# Nanobody mutations against a ricin B lectin domain

The surface covered by the nanobody was a patch of loops and short strands on a ricin B lectin domain-containing protein from Actinomycetes. It offered aromatic rings, acidic side chains and exposed backbone, which the binder met with its three complementarity-determining regions (CDRs) and part of its framework.

Target sequence: MESWYPQQAAVRIVNRNSGLELGVAGASPDFGGAVVQQSADSSVNHQWQLVAAENGYYKIFNRNSGLVLGINGASTAAGATALQWGDTLTADHLWRVVDAGGGYRKLVNKNSGLVLGVKDGSKTSGAATLQWNDTGTLDHQWSLVQVG

Starting nanobody: QVQLVESGGGSVQAGGSLRLSCAASGTISSIELMGWFRQAPGKEREGVAALLTGDGSTYYADSVKGRFTVSLDNAKNTVYLQMNSLKPEDTALYYCAAWGRRRRGSVVISTVDYWGQGTQVTVSA

All structures and binding outcomes here were predicted computationally, and none came from an experiment. Numbering is sequential along each chain, not by an antibody scheme. Every mutation was in the binder, and each variant was built on and compared with the incumbent, the best design so far.

## A50S + G105N

A50 in CDR2 grazed target T88, while G105 in CDR3 hydrogen-bonded through its backbone to target N64. The variant ranked higher and became the incumbent. N105 kept those bonds and reached target V44, and S50 lay lightly against target W85 and T88. Binder Y59 and K65 also gained backbone partners at target G73 and A74. The broader contact probably helped, though neither mutation was tested alone.

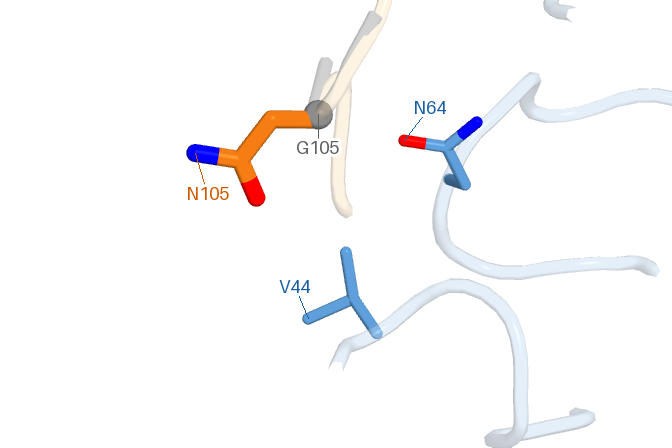
G105N beside target V44 and N64, with the old side chain gray, the new one orange and target residues blue. These views use one predicted model apiece and draw its polar contacts as dashes; the discussion ignores those that don't recur across predictions.

## R102G + N105G

R102 rested against target P29, F31 and L67, and N105 contacted target V44 and N64. With glycine at both, the design ranked far lower and could not be placed reliably. Since the starting design had accommodated G105, losing the long arginine side chain was the likelier cause.

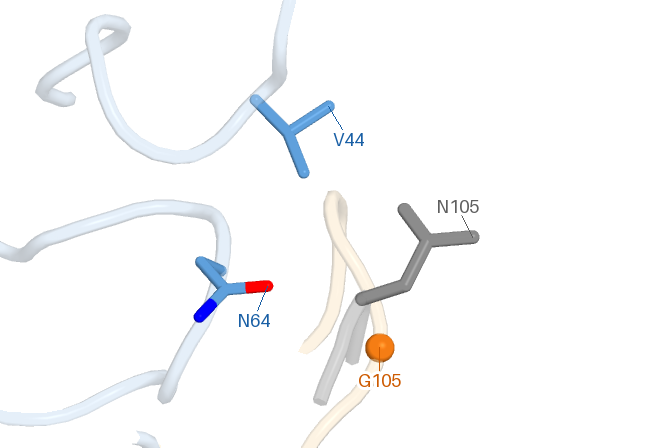
N105G overlaid on the earlier pose, with target V44 and N64.

## S106Q

S106 hydrogen-bonded to the backbone of target N64. Glutamine left the ranking essentially unchanged and was not kept. The bond between backbones survived, and a new contact with target S65 may have offset small losses elsewhere.

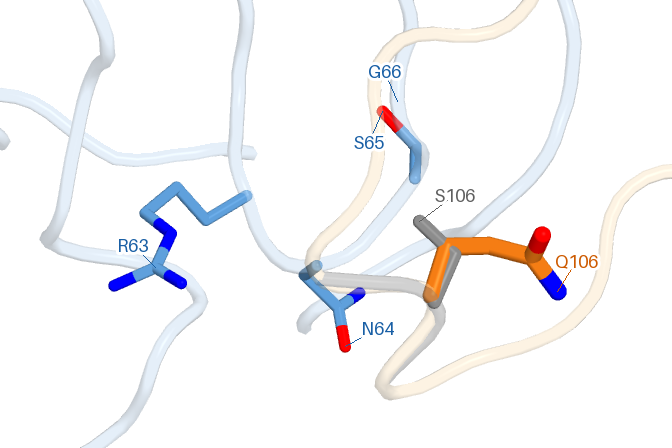
S106Q with target R63, N64, S65 and G66.

## L33Y + S106N

L33 in CDR1 nestled against target F31 and W85, while S106 bonded to target N64. This pair ranked far lower, yielding no dependable complex. Position 106 had tolerated glutamine, so suspicion fell on tyrosine crowding the two target rings.

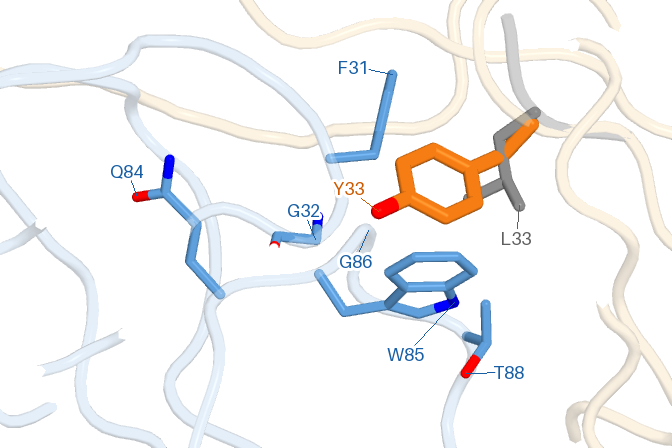
L33Y overlaid on the earlier pose, near target F31 and W85.

## L52K

L52 in CDR2 also lay against target F31 and W85. Lysine ranked higher and was carried forward. It retained both contacts and added a hydrogen bond to the target F31 backbone. Its hydrocarbon stem apparently stood in for leucine while its amino group found a polar partner.

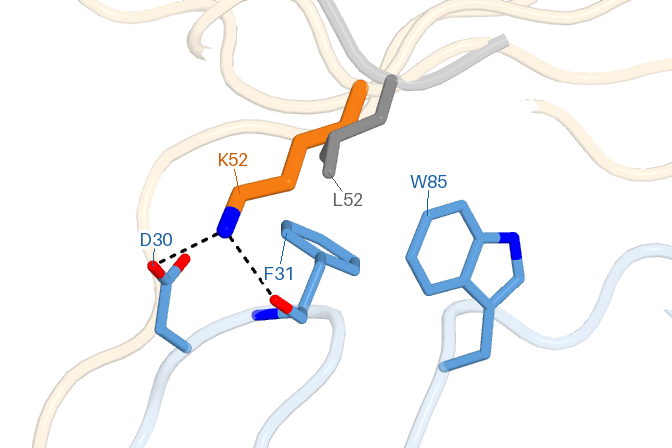
L52K with target D30, F31 and W85.

## E32R + Y59M + R104K

E32 touched target F31 but sat near the like-charged target D30. Y59 covered target N72, G73, A74, L83 and W85 and bonded to the I71 backbone. R104 contacted target A27 and P29 and bonded to the G26 and A27 backbones.

The combination ranked higher, and all three mutations entered the incumbent. R32 formed a salt bridge with target D30, M59 kept most of the tyrosine's packing, and K104 retained only target P29. Turning repulsion into attraction plausibly outweighed the lost hydrogen bonds, but no variant separated these effects.

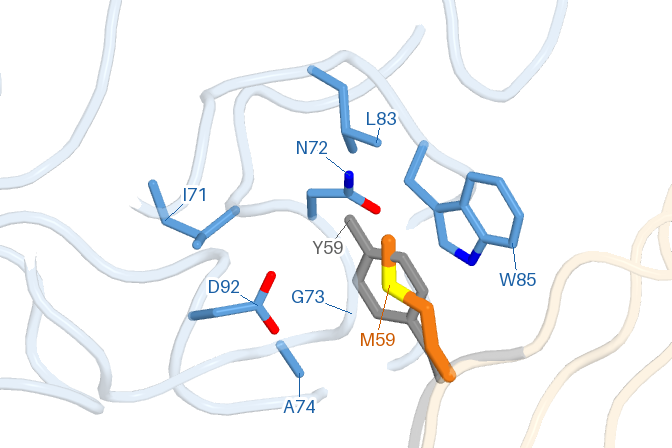
Y59M with target I71 to A74, L83 and W85.

## V107Y

V107 touched target V44 and paired its backbone with that of target R63. Tyrosine ranked far lower, and the binder's placement became uncertain. The large ring probably could not fit without disturbing the backbone pairing.

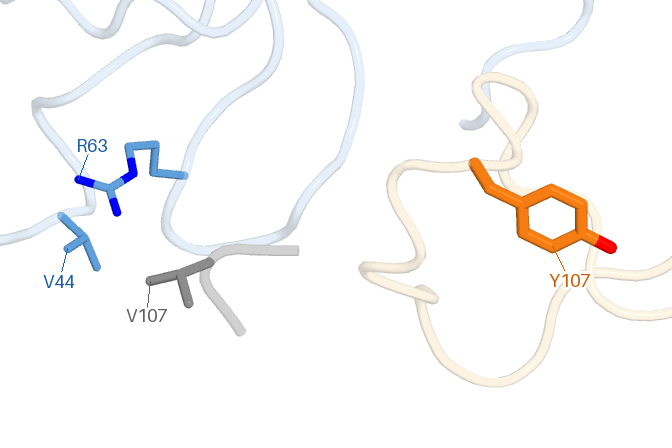
V107Y overlaid on the earlier pose, with target V44 and R63.

## R103S + V107Y + S110A

R103 skimmed target P29 and N64, V107 met target V44 and R63, and S110 bonded to the target G66 backbone. The variant ranked far lower, with no trustworthy arrangement of the chains. V107Y had done the same alone and was a sufficient explanation.

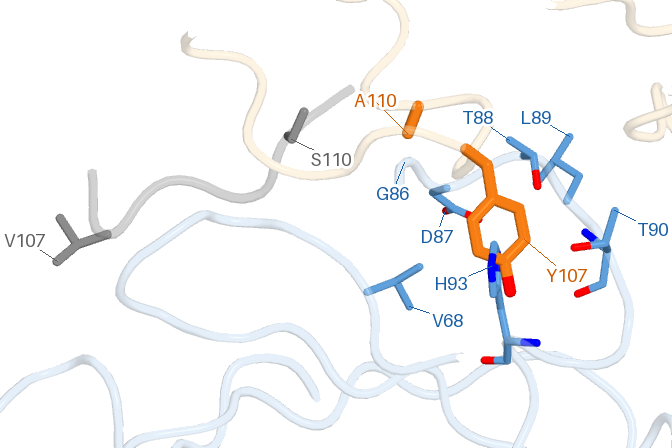
V107Y and S110A overlaid on the earlier pose, with target V68, G86 to T90 and H93.

## S50N + R102T + S106P

In the incumbent, S50 hydrogen-bonded to target W85, and S106 to target N64. R102 spanned target P29, F31 and L67 and bonded to the S65 backbone. The result ranked far lower. N50 preserved its bond, but T102 made no lasting contact, and both P106 and N105 lost their backbone pairing with target N64. Threonine's short reach and proline's missing amide hydrogen were both likely contributors.

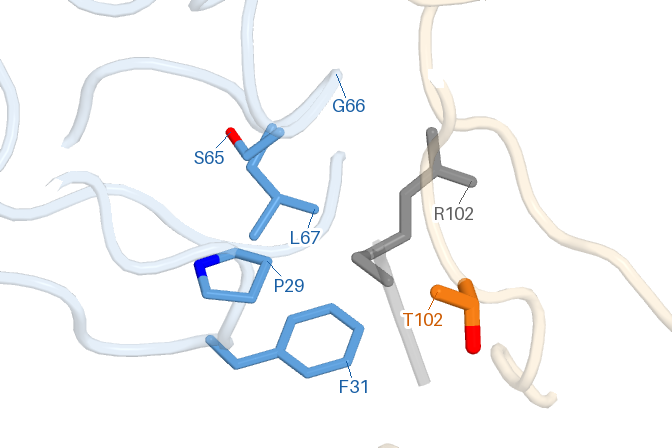
R102T with target P29, F31, S65 and L67.

## S110A

S110 sat against target G66, joined to it backbone to backbone. Alanine ranked about level with the incumbent, so serine stayed. Both interactions persisted, suggesting that the hydroxyl contributed little.

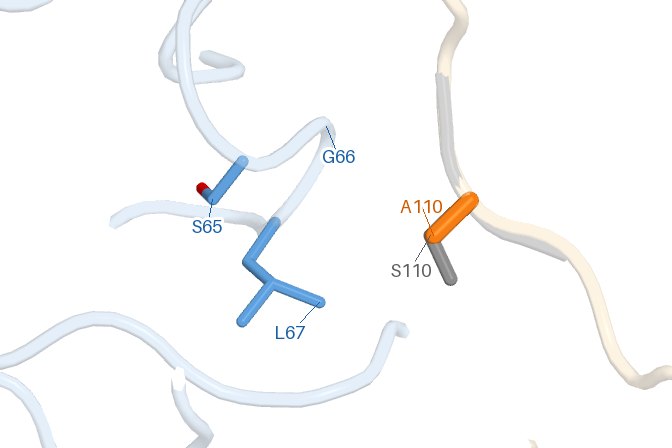
S110A with target S65, G66 and L67.

## G100S + R103S

G100 had only glancing contact with target F31, as did R103 with target P29 and N64. The double serine variant ranked lower. Its contacts were nearly unchanged and did not explain the drop.

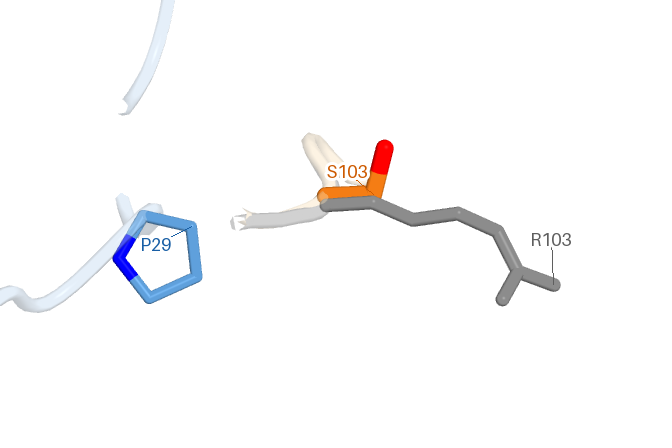
R103S beside target P29.

## I109F

I109 leaned on target F61. Phenylalanine ranked far lower, even though it kept that contact and also reached target Q49 and V51. Its bulk may have strained the neighbouring CDR3 backbone. Touching more of the target did not improve predicted binding.

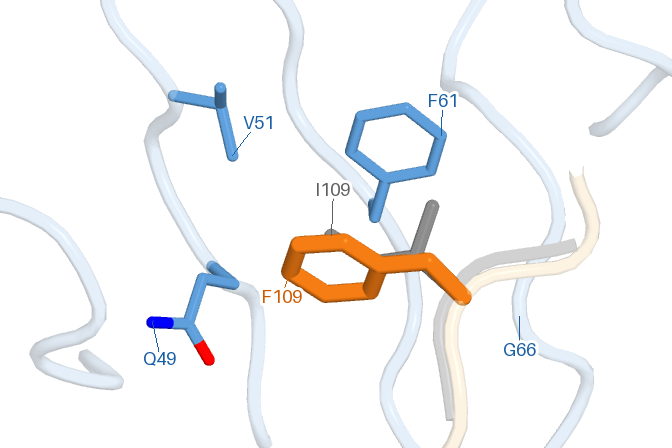
I109F with target Q49, V51 and F61.

## R103S + V107Y

R103 lay at the fringe of target P29 and N64, while V107 engaged target V44 and R63. Mutating both ranked far lower and left the complex poorly defined. As in the other variants containing it, tyrosine at 107 was the probable cause.

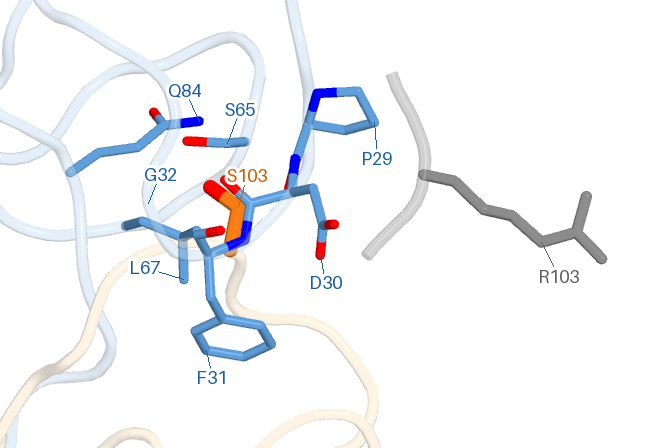
R103S overlaid on the earlier pose, with target P29, D30, F31 and S65.

## S50T + R102S

S50 bonded to target W85, and R102 linked target P29 and F31 with S65 and L67. The variant ranked far lower, without a reliable binding geometry. Shortening residue 102 again looked responsible, although a cost from threonine's extra methyl group could not be excluded.

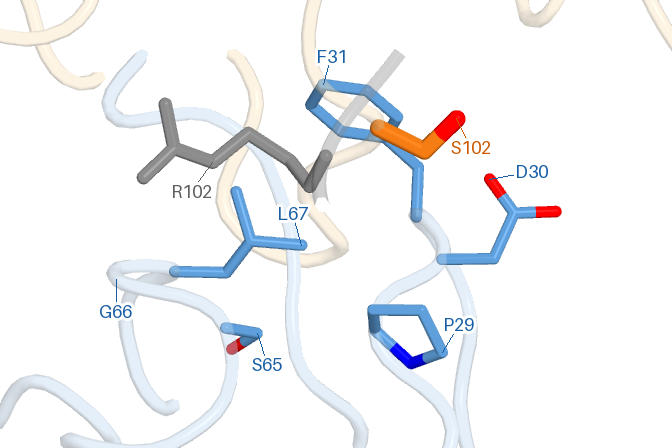
R102S overlaid on the earlier pose, with target P29, F31, S65 and L67.

## V108H + I109V

V108 brushed target G66, and I109 contacted target F61. Together the mutations ranked far lower, and no convincing placement emerged. Histidine may have disturbed the loop, or valine may have been too short to cover the target ring.

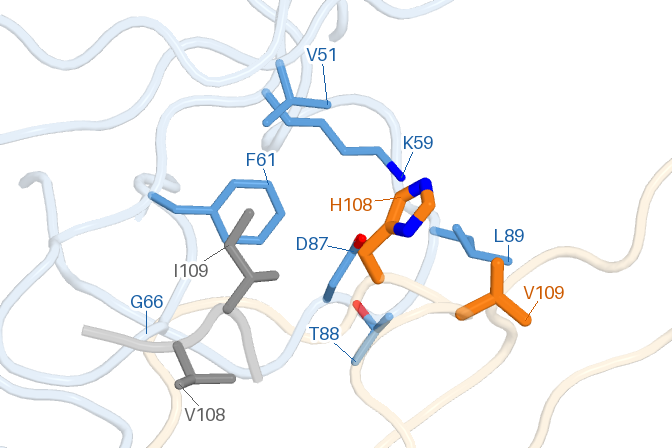
V108H and I109V overlaid on the earlier pose, with target V51, F61 and G66.

## M59F + W99K + R102Y

M59 lay along target N72, G73, L83 and W85. W99 covered target F31, G86 and T88, and R102 met target P29, F31, S65 and L67. This variant ranked far lower and could not be positioned with confidence. Replacing two partners of target F31 at once was a plausible cause, but the individual costs remained unknown.

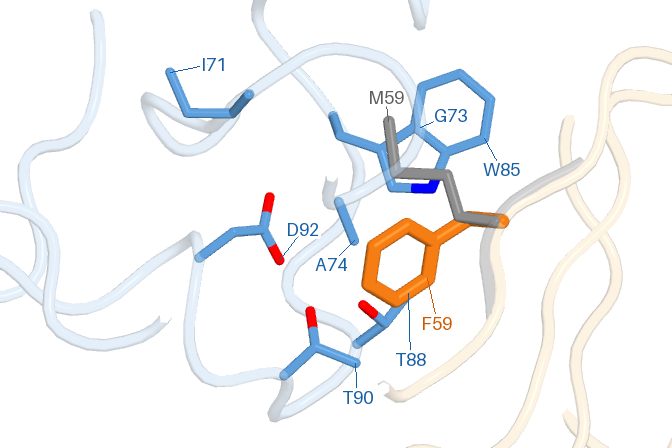
M59F overlaid on the earlier pose, with target I71, G73, A74 and W85.

## E32R + A50S + L52K + Y59M + R104K + G105N

The best design carried these six mutations. It ranked far higher than the starting nanobody, and its interface was predicted with confidence.

Final nanobody: QVQLVESGGGSVQAGGSLRLSCAASGTISSIRLMGWFRQAPGKEREGVASLKTGDGSTMYADSVKGRFTVSLDNAKNTVYLQMNSLKPEDTALYYCAAWGRRRKNSVVISTVDYWGQGTQVTVSA

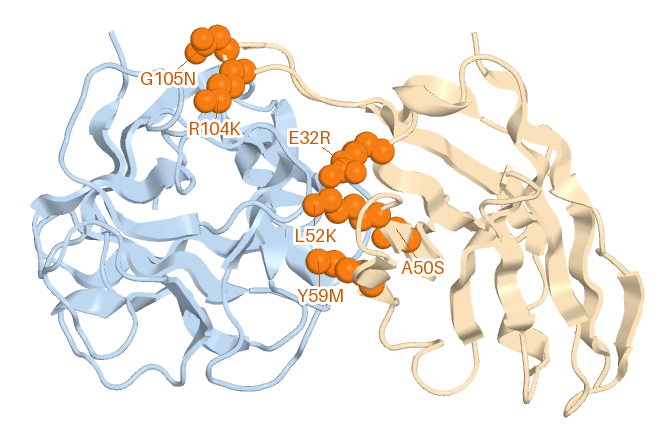
The final complex, with the target pale blue, the binder pale orange and side chains that differ from the start as orange spheres.

## What the predictions favored

Target F31 and W85 formed the centre of the modelled interface, surrounded by binder L33, K52, M59, W99 and R102, with S50 hydrogen-bonding to the tryptophan. The predictions favored an aliphatic residue at 33 and a long arginine at 102. Every variant replacing R102 ranked far lower, though each carried other mutations too. Near target D30, positive charge was preferred: binder R32 and K52 both formed salt bridges with it in the final model, and L52K helped on its own.

Binder residues 105 to 107 and 110 made a second anchor by pairing with the backbone of target R63, N64 and G66. Glutamine at 106 and alanine at 110 preserved that pairing and were tolerated, while 107 and 109 favored their branched aliphatic side chains, valine and isoleucine. Framework residues F37, R45 and G47 contacted the target's T88 and L89 loop but were never varied.

The clearest changes to avoid were the aromatic substitutions V107Y and I109F. On the less direct evidence of combined mutations, the predictions also argued against tyrosine at 33, proline at 106 and a shortened side chain at 102.